# An antibody Fv against the quinol monooxygenase YgiN

A helical phenylalanine, with glutamates and small nonpolar residues nearby, marks this site on the quinol monooxygenase YgiN from Chloroflexota. All structures and binding effects here are computed predictions, not measurements.

Target, possibly a single domain: METHVIIGFKIKPDQVDKFTTHIKKIIPDTRSFEGCIDVGFYFNSDDENDLVVFESWESRAHYEKYFAWRTETGALGAIASYLDDEPSIRYLTKSDI

Starting Fv: VH: QVQLQESGPGLVKPSETLSLTCTVSGSSLNNYFWHWVRQPPGKGLEGLGVIFDSGLAFYNSALMSRVTISKDNSKSQVSLKMSSLTAADTAVYYCARGLWLSGMGVWGQGTTVTVSS VL: DIQMTQSPSSLSASLGDRVTISCSASQGINGLLNWYQQKPDGTVKLLIYYTSKLHSGVPSRFSGSGSGTDYTLTISSLQPEDIATYYCQQSLRNIITFGGGTKLEIK

Predicted structure:
Amino acid sequence: METHVIIGFKIKPDQVDKFTTHIKKIIPDTRSFEGCIDVGFYFNSDDENDLVVFESWESRAHYEKYFAWRTETGALGAIASYLDDEPSIRYLTKSDI
Amino acid sequence: QVQLQESGPGLVKPSETLSLTCTVSGSSLNNYFWHWVRQPPGKGLEGLGVIFDSGLAFYNSALMSRVTISKDNSKSQVSLKMSSLTAADTAVYYCARGLWLSGMGVWGQGTTVTVSS
Amino acid sequence: DIQMTQSPSSLSASLGDRVTISCSASQGINGLLNWYQQKPDGTVKLLIYYTSKLHSGVPSRFSGSGSGTDYTLTISSLQPEDIATYYCQQSLRNIITFGGGTKLEIK
């Protein structure tokens, strides 16, 4: 079942440009990772240090394999250096509404 | 209030399989990492493994051939299975709930397992 | 594998003392370092996560610092209830590892 993931990154003050630059370098490998359907990035209009990411994956297992891979390759550790606290995460399935 | 409670046999024979259950109350299993950690008598804490929501799990490399972690969302339970027990597996076994940056914020009280003939 | 080395392995200090416990990783861990307190009855609680952030309900006399491979837990004024063993733990990888522990006793 397709899984949609909404991630809210809490970026440290004055680190937004560095974070964005780093994300741009790694995101092509995200988009080509097995099971990745789409990834979009949105800043909170009321808080420039709050970046929301919308991701679509073929399944929750595909997303979790990707997350684990980013952990083991050190990419998540590098991203952590820009963050002020734990990201928010919601896992969603499409409704027929 | 989130509470974790380990349960299982207190005494097990060598070569047998250990089965432990962590029962979670006050929280869904979803959106958290679930860890098993043990402590042999007089020794430090040792991570055994972690399970994600999809059932994807990662295990301590020294133990990975003998350890399986699983979860049952309908029963709010996380389980540990460890085969081919020896006296070295005598320990207090803990389950813990974690997140990526926030560490393991909730721990069970631990359950003592003795491996003896 | 990321090895965590803690020092000292045991420590005696007087009430009111400033206590410092060190933790070293075999490689840089980008601040992904947590501290836990284990009371004599075996109860384990998170004290500090992400190097320096206090977990909810943790007294402000506890603080953490460090970067790269080297991290420190500090108790600014030792209290009787701080008798415990303290563990550091890395979360850089999917498999967590702990330091060997520091047993803290009060003189």
């Amino acid at each position: 079942m397709e899984t949609h993931v909404i991630i809210g990154f809490k970026i440290k003050p004055d680190q937004v440009d560095k974070f964005t630059t780093h994300i741009k370098k790694i995101i092509p490998d995200t988009r080509s990772f097995e099971g990745c359907i789409d990834v979009g990035f949105y800043f909170n209009s009321d808080d420039e240090n709050d970046l929301v990411v919308f991701e679509s994956w073929e399944s929750r297992a595909h997303y979790e394999k990707y997350f684990a891979w980013r952990t083991e390759t050190g990419a998540l550790g590098a991203i952590a250096s820009y963050l002020d606290d734990e990201p928010s995460i919601r896992y969603l399935t499409k409704s027929d509404i | 209030q989130v509470q974790l409670q380990e349960s299982g046999p207190g005494l097990v024979k060598p070569s047998e399989t250990l089965s432990l259950t962590c029962t979670v109350s006050g929280s869904s299993l979803n959106n958290y990492f679930w860890h098993w950690v043990r402590q042999p008598p007089g020794k430090g804490l040792e991570g055994l493994g972690v399970i994600f929501d999809s059932g994807l799990a990662f295990y301590n490399s020294a133990l990975m051939s003998r350890v399986t972690i699983s979860k049952d969302n309908s029963k709010s339970q996380v389980s540990l299975k460890m085969s081919s027990l020896t006296a070295a597996d005598t320990a207090v076994y803990y389950c813990a709930r974690g997140l990526w940056l926030s560490g393991m914020g909730v721990w069970g009280q631990g359950t003592t397992v003795t491996v003896s003939s | 594998d990321i090895q965590m080395t803690q020092s000292p392995s045991s420590l005696s200090a007087s009430l009111g003392d400033r206590v410092t416990i060190s933790c070293s990783a075999s490689q840089g861990i980008n601040g992904l370092l947590n501290w836990y307190q284990q009371k004599p009855d075996g109860t384990v609680k998170l004290l500090i996560y992400y190097t320096s952030k206090l977990h909810s309900g943790v007294p402000s006399r506890f603080s953490g610092s460090g970067s790269g491979t080297d991290y420190t837990l500090t108790i600014s004024s030792l209290q009787p209830e701080d008798i415990a063993t303290y563990y550091c733990q890395q979360s850089l990888r999917n498999i967590i590892t702990f330091g060997g522990g520091t047993k803290l006793e009060i003189k």

Numbering is sequential along each chain. Antibody residues are called heavy or light, and all others are the target's. Each candidate is compared with the parent, the best design so far.

## Heavy F33->W and heavy L56->R

Heavy F33 (CDR-H1) rests on F67, and heavy L56 (CDR-H2) on E64 and K65. Is this pair predicted to harm or help the complex?

Harm it, greatly. No reliable binding arrangement emerges, so contacts cannot explain the loss.

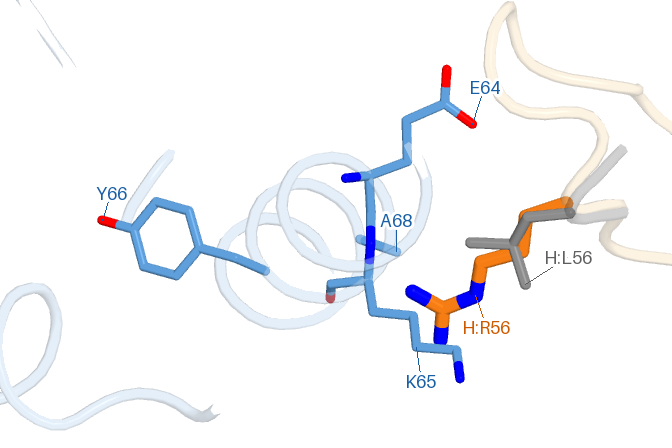
Heavy L56->R, overlaid on the parent's pose near E64, K65, Y66 and A68, with the old side chain gray, the new one orange and the target blue. These views use one predicted model apiece and draw its polar contacts as dashes; a bond that most other predictions lack is treated as absent in the text.

## Heavy D53->P and light Y49->L

Heavy D53 (CDR-H2) forms a salt bridge with R60 and a backbone hydrogen bond with E64, while light Y49 (framework) grazes D85. Should we expect binding to hold or change?

Change, much for the worse. The model cannot place this antibody with confidence. Proline lacks a backbone NH and may distort the loop, but either substitution could be responsible.

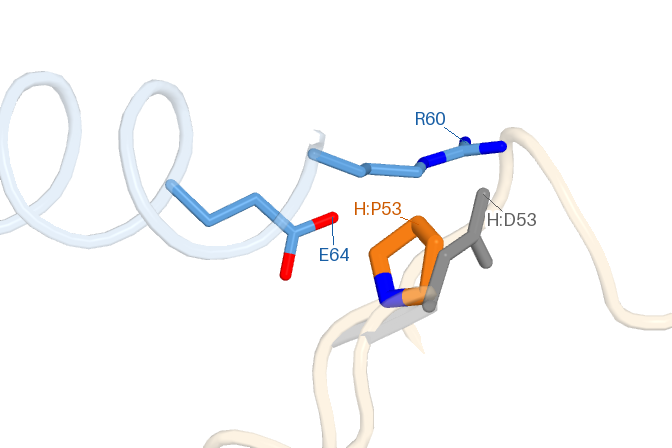
Heavy D53->P beside R60 and E64.

## Heavy L56->Q and heavy L99->F

Heavy L56 lies against E64 and K65, and heavy L99 (CDR-H3) brushes E86. If the parent acquires both substitutions, which way does predicted binding move?

Downward. The glutamine keeps only K65, the phenylalanine skims P87 and I89, and heavy L101 loses its hold on E86. Either loop could account for the decline.

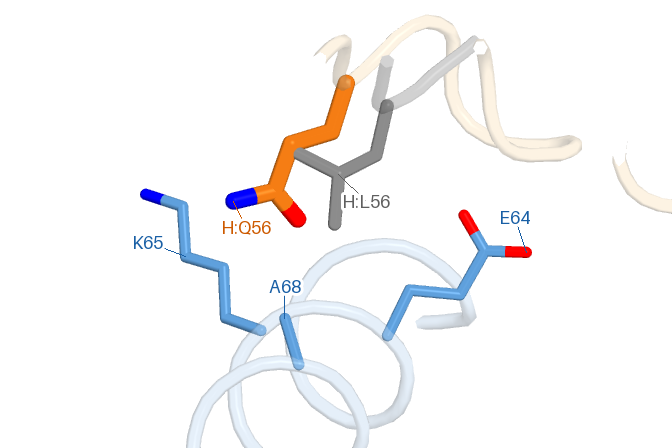
Heavy L56->Q beside E64, K65 and A68.

## Heavy F33->W

Heavy F33 meets the ring of F67. Is tryptophan, on its own, predicted to harm or help?

Harm. It still touches F67, but heavy W100 and light L32 lose A80, suggesting that the larger ring displaces the interface. The milder loss implies that heavy L56->R added to the earlier one.

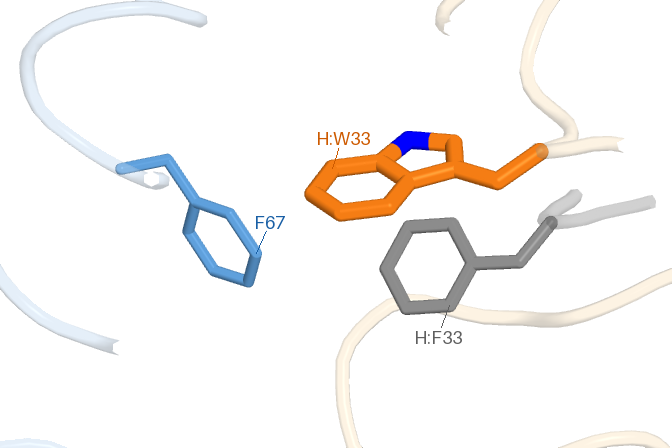
Heavy F33->W beside F67.

## Light L92->N

Light L92 (CDR-L3) only grazes T71 and G77. Should we expect asparagine to leave binding intact or change it?

Change it, for the better, and this candidate becomes the parent. Asparagine is just as peripheral, while light Y50 trades a hydrogen bond to L83 for packing against A80. These contacts offer no clear explanation.

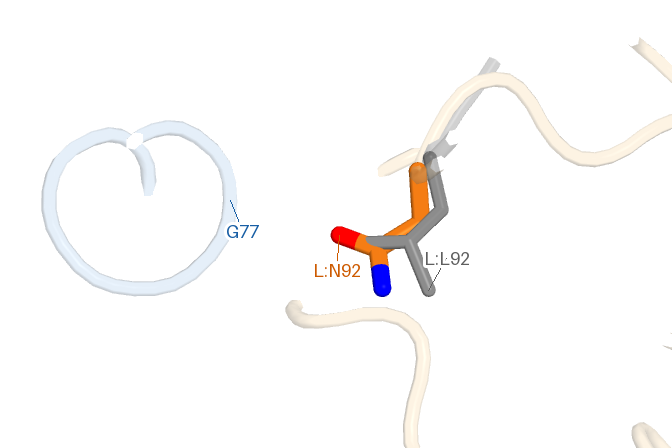
Light L92->N beside G77.

## Heavy F33->N

Heavy F33 pairs its ring with F67. With a small polar residue here, where does predicted binding go?

Down. Asparagine makes no lasting contact, and heavy F52 also loses F67. With tryptophan disfavored too, phenylalanine's size and nonpolar face seem to suit the space.

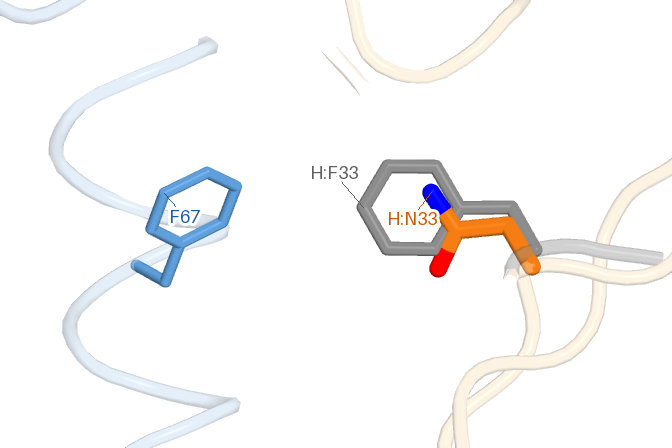
Heavy F33->N beside F67.

## Heavy L56->Q and light L32->F

Heavy L56 covers E64 and K65, and light L32 (CDR-L1) touches A80. Is this combination harmful or helpful in the model?

Very harmful. The glutamine hardly reaches the helix, the phenylalanine shifts to G77, and heavy W100 loses A80 and L83. Poorer packing at either position could contribute.

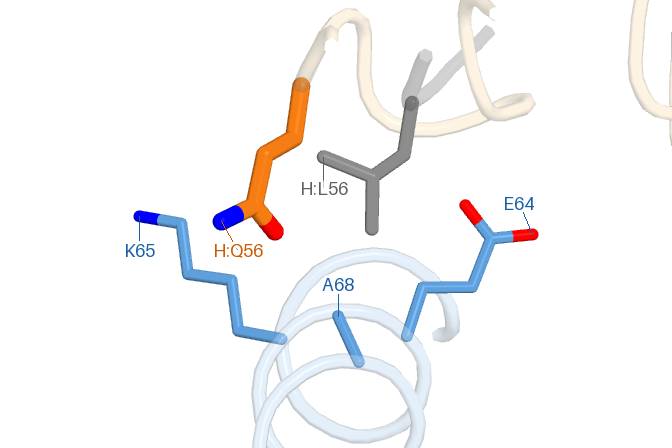
Heavy L56->Q beside E64, K65 and A68.

## Heavy S54->V

Heavy S54 (CDR-H2) touches A61 and hydrogen-bonds to E64 through both side chain and backbone. Should we expect valine to preserve binding or alter it?

Alter it, for the worse. Valine merely leans on E64, and heavy D53 loses its backbone bond there too. A small hydroxyl probably suits this carboxylate better than a branched hydrocarbon does.

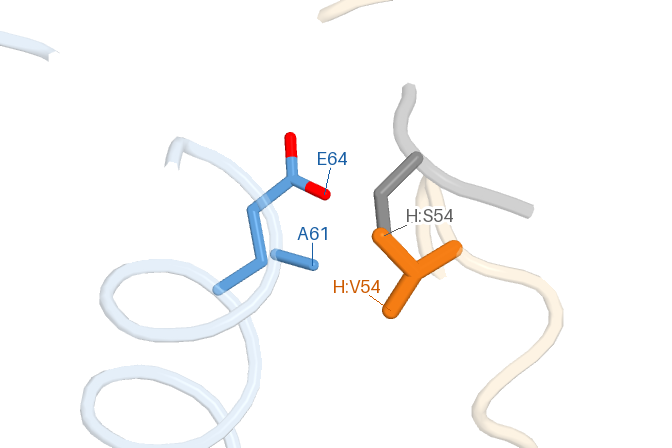
Heavy S54->V beside A61 and E64.

## Heavy D53->N and light Y49->K

Heavy D53 pairs with R60 but sits near the like charge of E64. Light Y49 has no persistent contact. Which way do these substitutions move predicted binding?

Upward, and both enter the parent. The lysine forms a salt bridge with E86, while the asparagine gives up the R60 bridge but avoids repelling E64. Either could help.

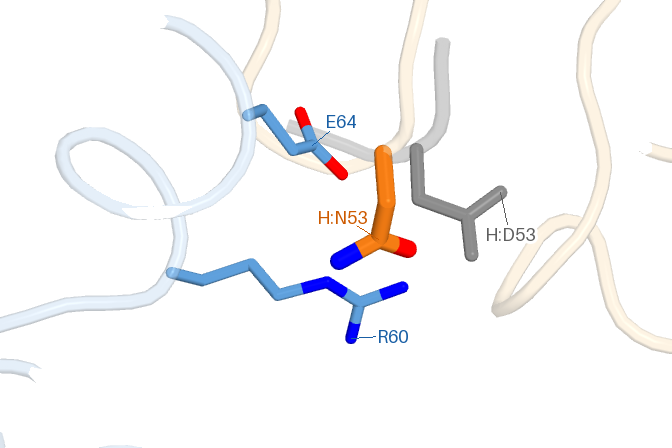
Heavy D53->N beside R60 and E64.

## Heavy N53->D and light N94->L

Heavy N53 touches R60 and bonds to E64 through its backbone. Light N94 (CDR-L3) lies against A68, T71 and E72, hydrogen-bonding to A68 and E72. Is the pair predicted to harm or help?

Help, and both are carried forward. Aspartate restores the R60 bridge. Leucine keeps the packing and the backbone bond to E72 but loses the side-chain bonds. A nonpolar group may suit this stretch of helix, though its effect is not isolated.

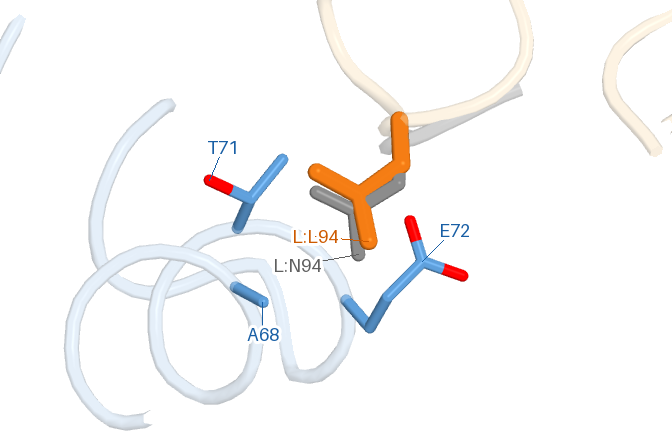
Light N94->L beside A68, T71 and E72.

## Light N30->D

Light N30 (CDR-L1) sits against G77. Should we expect aspartate to leave binding intact or change it?

Leave it about intact, so the parent stays. Aspartate adds contact with S81 and a hydrogen bond to the A78 backbone, perhaps offset by the cost of pulling a charge from water.

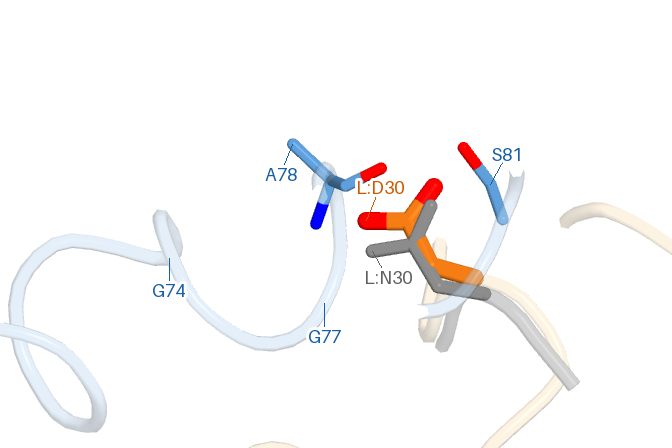
Light N30->D beside G74, G77, A78 and S81.

## Heavy N31->L and heavy L56->K

Heavy N31 (CDR-H1) hydrogen-bonds to R60 and touches Y91, while heavy L56 rests on E64 and K65. Where does predicted binding go with both replaced?

Sharply down. The new leucine keeps Y91 but cannot bond to R60, and the lysine finds no stable partner. Both losses plausibly matter.

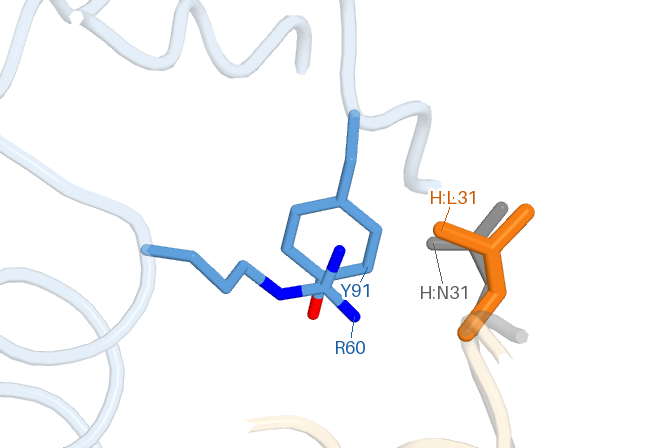
Heavy N31->L beside R60 and Y91.

## Heavy W100->L and light K49->Y

Heavy W100 (CDR-H3) nestles among F9, F67, L76, P87 and I89, and light K49 pairs with E86. Does the model find these substitutions harmful or helpful?

Severely harmful. Leucine no longer reaches the strand residues F9 and I89, and tyrosine loses E86. An underfilled pocket and a missing salt bridge are both likely costs.

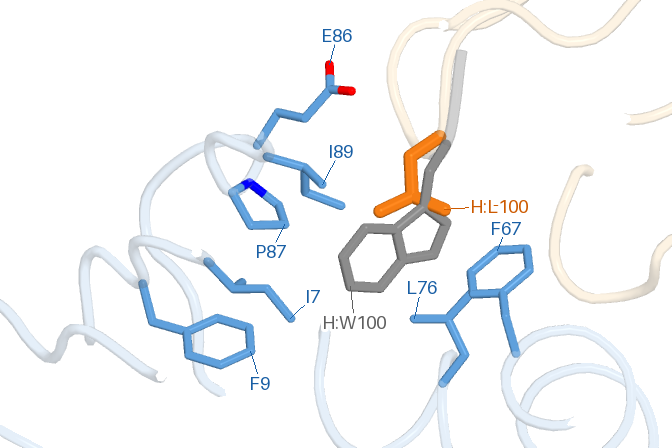
Heavy W100->L among I7, F9, F67, L76, E86, P87 and I89.

## Heavy S102->G

Heavy S102 (CDR-H3) hydrogen-bonds to E86. Should we expect binding to hold or change without its hydroxyl?

Hold, roughly, and the parent is retained. Glycine scarcely contacts E86, but light Y50 gains a hydrogen bond there, which may compensate.

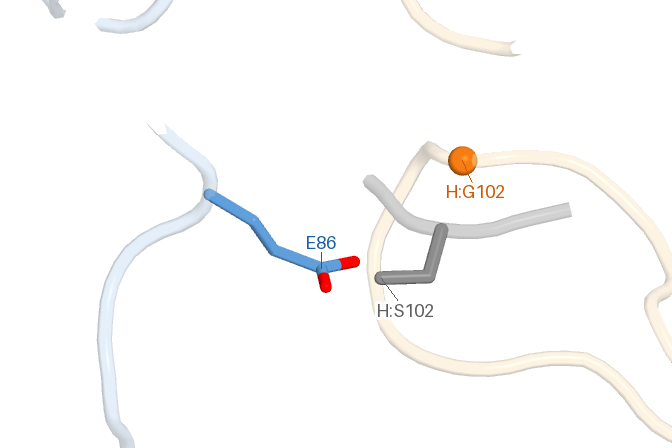
Heavy S102->G beside E86.

## Heavy L56->Y and heavy F58->W

In CDR-H2, heavy L56 meets E64 and K65, and heavy F58 meets A68. With bulkier residues at both, which way does predicted binding move?

Downward. Tyrosine keeps leucine's partners, while tryptophan leaves A68 for E72. The helix surface may fit these rings poorly, though neither is tested alone.

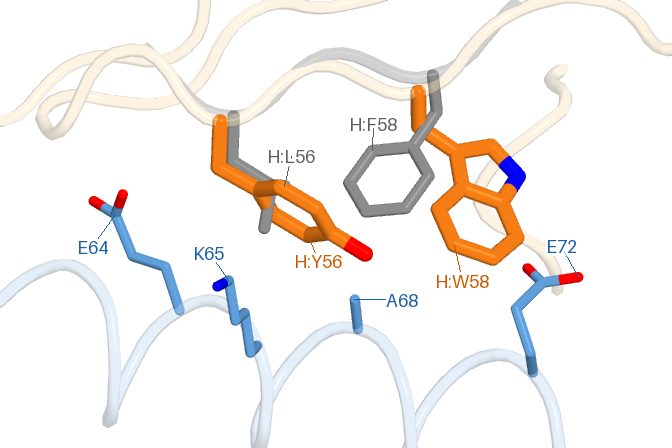
Heavy L56->Y and heavy F58->W beside E64, K65, A68 and E72.

## Heavy L56->D

Heavy L56 lies along the side chains of E64 and K65. Is aspartate predicted to harm or help?

Harm. It forms a salt bridge with K65 but loses the packing. Every candidate replacing this leucine fares worse, suggesting that its fit against the hydrocarbon stems of these residues matters more than pairing their charges.

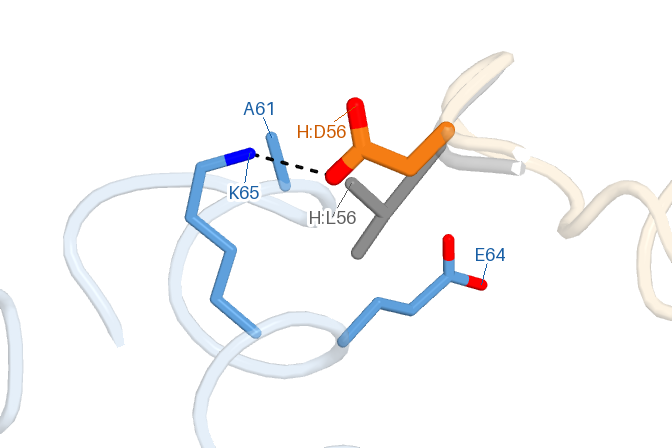
Heavy L56->D beside A61, E64 and K65.

## Heavy D53->S and light N92->Y

Heavy D53 bridges to R60 near E64, and light N92 skims T71 and G77. Should we expect this pair to leave binding intact or change it?

Leave it essentially intact, so neither is kept. Serine retains R60 packing and the backbone bond to E64, and tyrosine settles against G77. The salt bridges to R60 and E86 disappear, perhaps balanced by heavy W100 regaining A80 and L83.

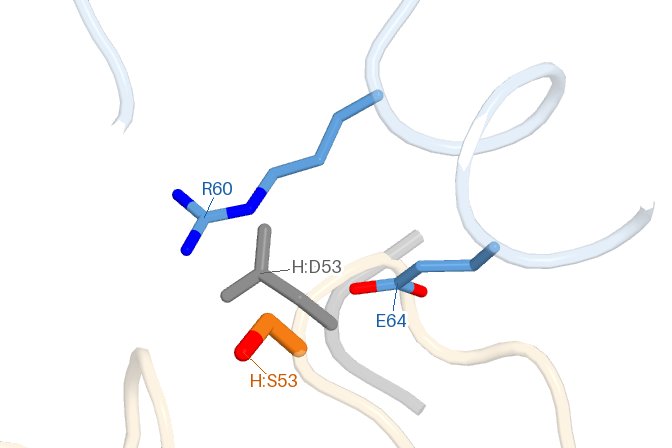
Heavy D53->S beside R60 and E64.

## What the predictions favor

The best design carries light Y49->K, light L92->N and light N94->L, with the heavy chain back at its starting sequence. It is predicted to bind far better than the start, with a confidently modelled interface.

Final Fv: VH: QVQLQESGPGLVKPSETLSLTCTVSGSSLNNYFWHWVRQPPGKGLEGLGVIFDSGLAFYNSALMSRVTISKDNSKSQVSLKMSSLTAADTAVYYCARGLWLSGMGVWGQGTTVTVSS VL: DIQMTQSPSSLSASLGDRVTISCSASQGINGLLNWYQQKPDGTVKLLIKYTSKLHSGVPSRFSGSGSGTDYTLTISSLQPEDIATYYCQQSNRLIITFGGGTKLEIK

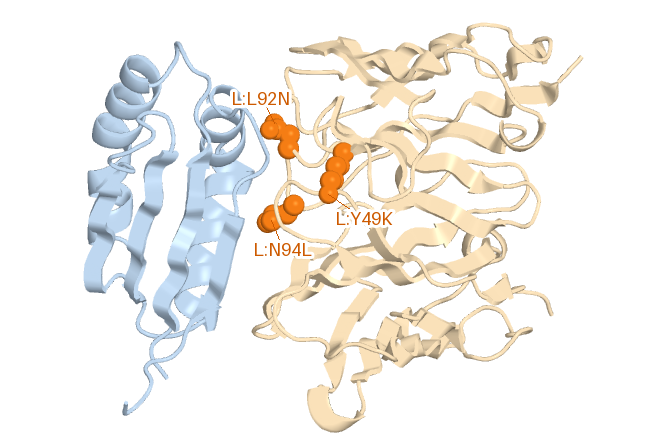
The final complex, with the target pale blue, the antibody pale orange and side chains that differ from the start as orange spheres.

The predictions favor a nonpolar core: phenylalanine at heavy 33 against F67, leucine at heavy 56 across E64 and K65, and probably tryptophan at heavy 100 in the pocket reaching F9 and I89. Around it, they favor serine at heavy 54 for E64 and, without a clear structural reason, asparagine over leucine at light 92.

Paired substitutions lend weaker support to lysine at light 49 for E86, leucine at light 94 along A68, T71 and E72, and a hydrogen-bonding residue at heavy 31 for R60. Heavy 53 appears to accept several small polar residues, while light 30 and heavy 102 tolerate the substitutions tried.

The predictions argue against resizing heavy F33, putting charge at heavy 56 or placing valine at heavy 54, and tentatively against proline at heavy 53 or larger rings at heavy 58 and light 32. On this target, a new salt bridge need not repay lost packing.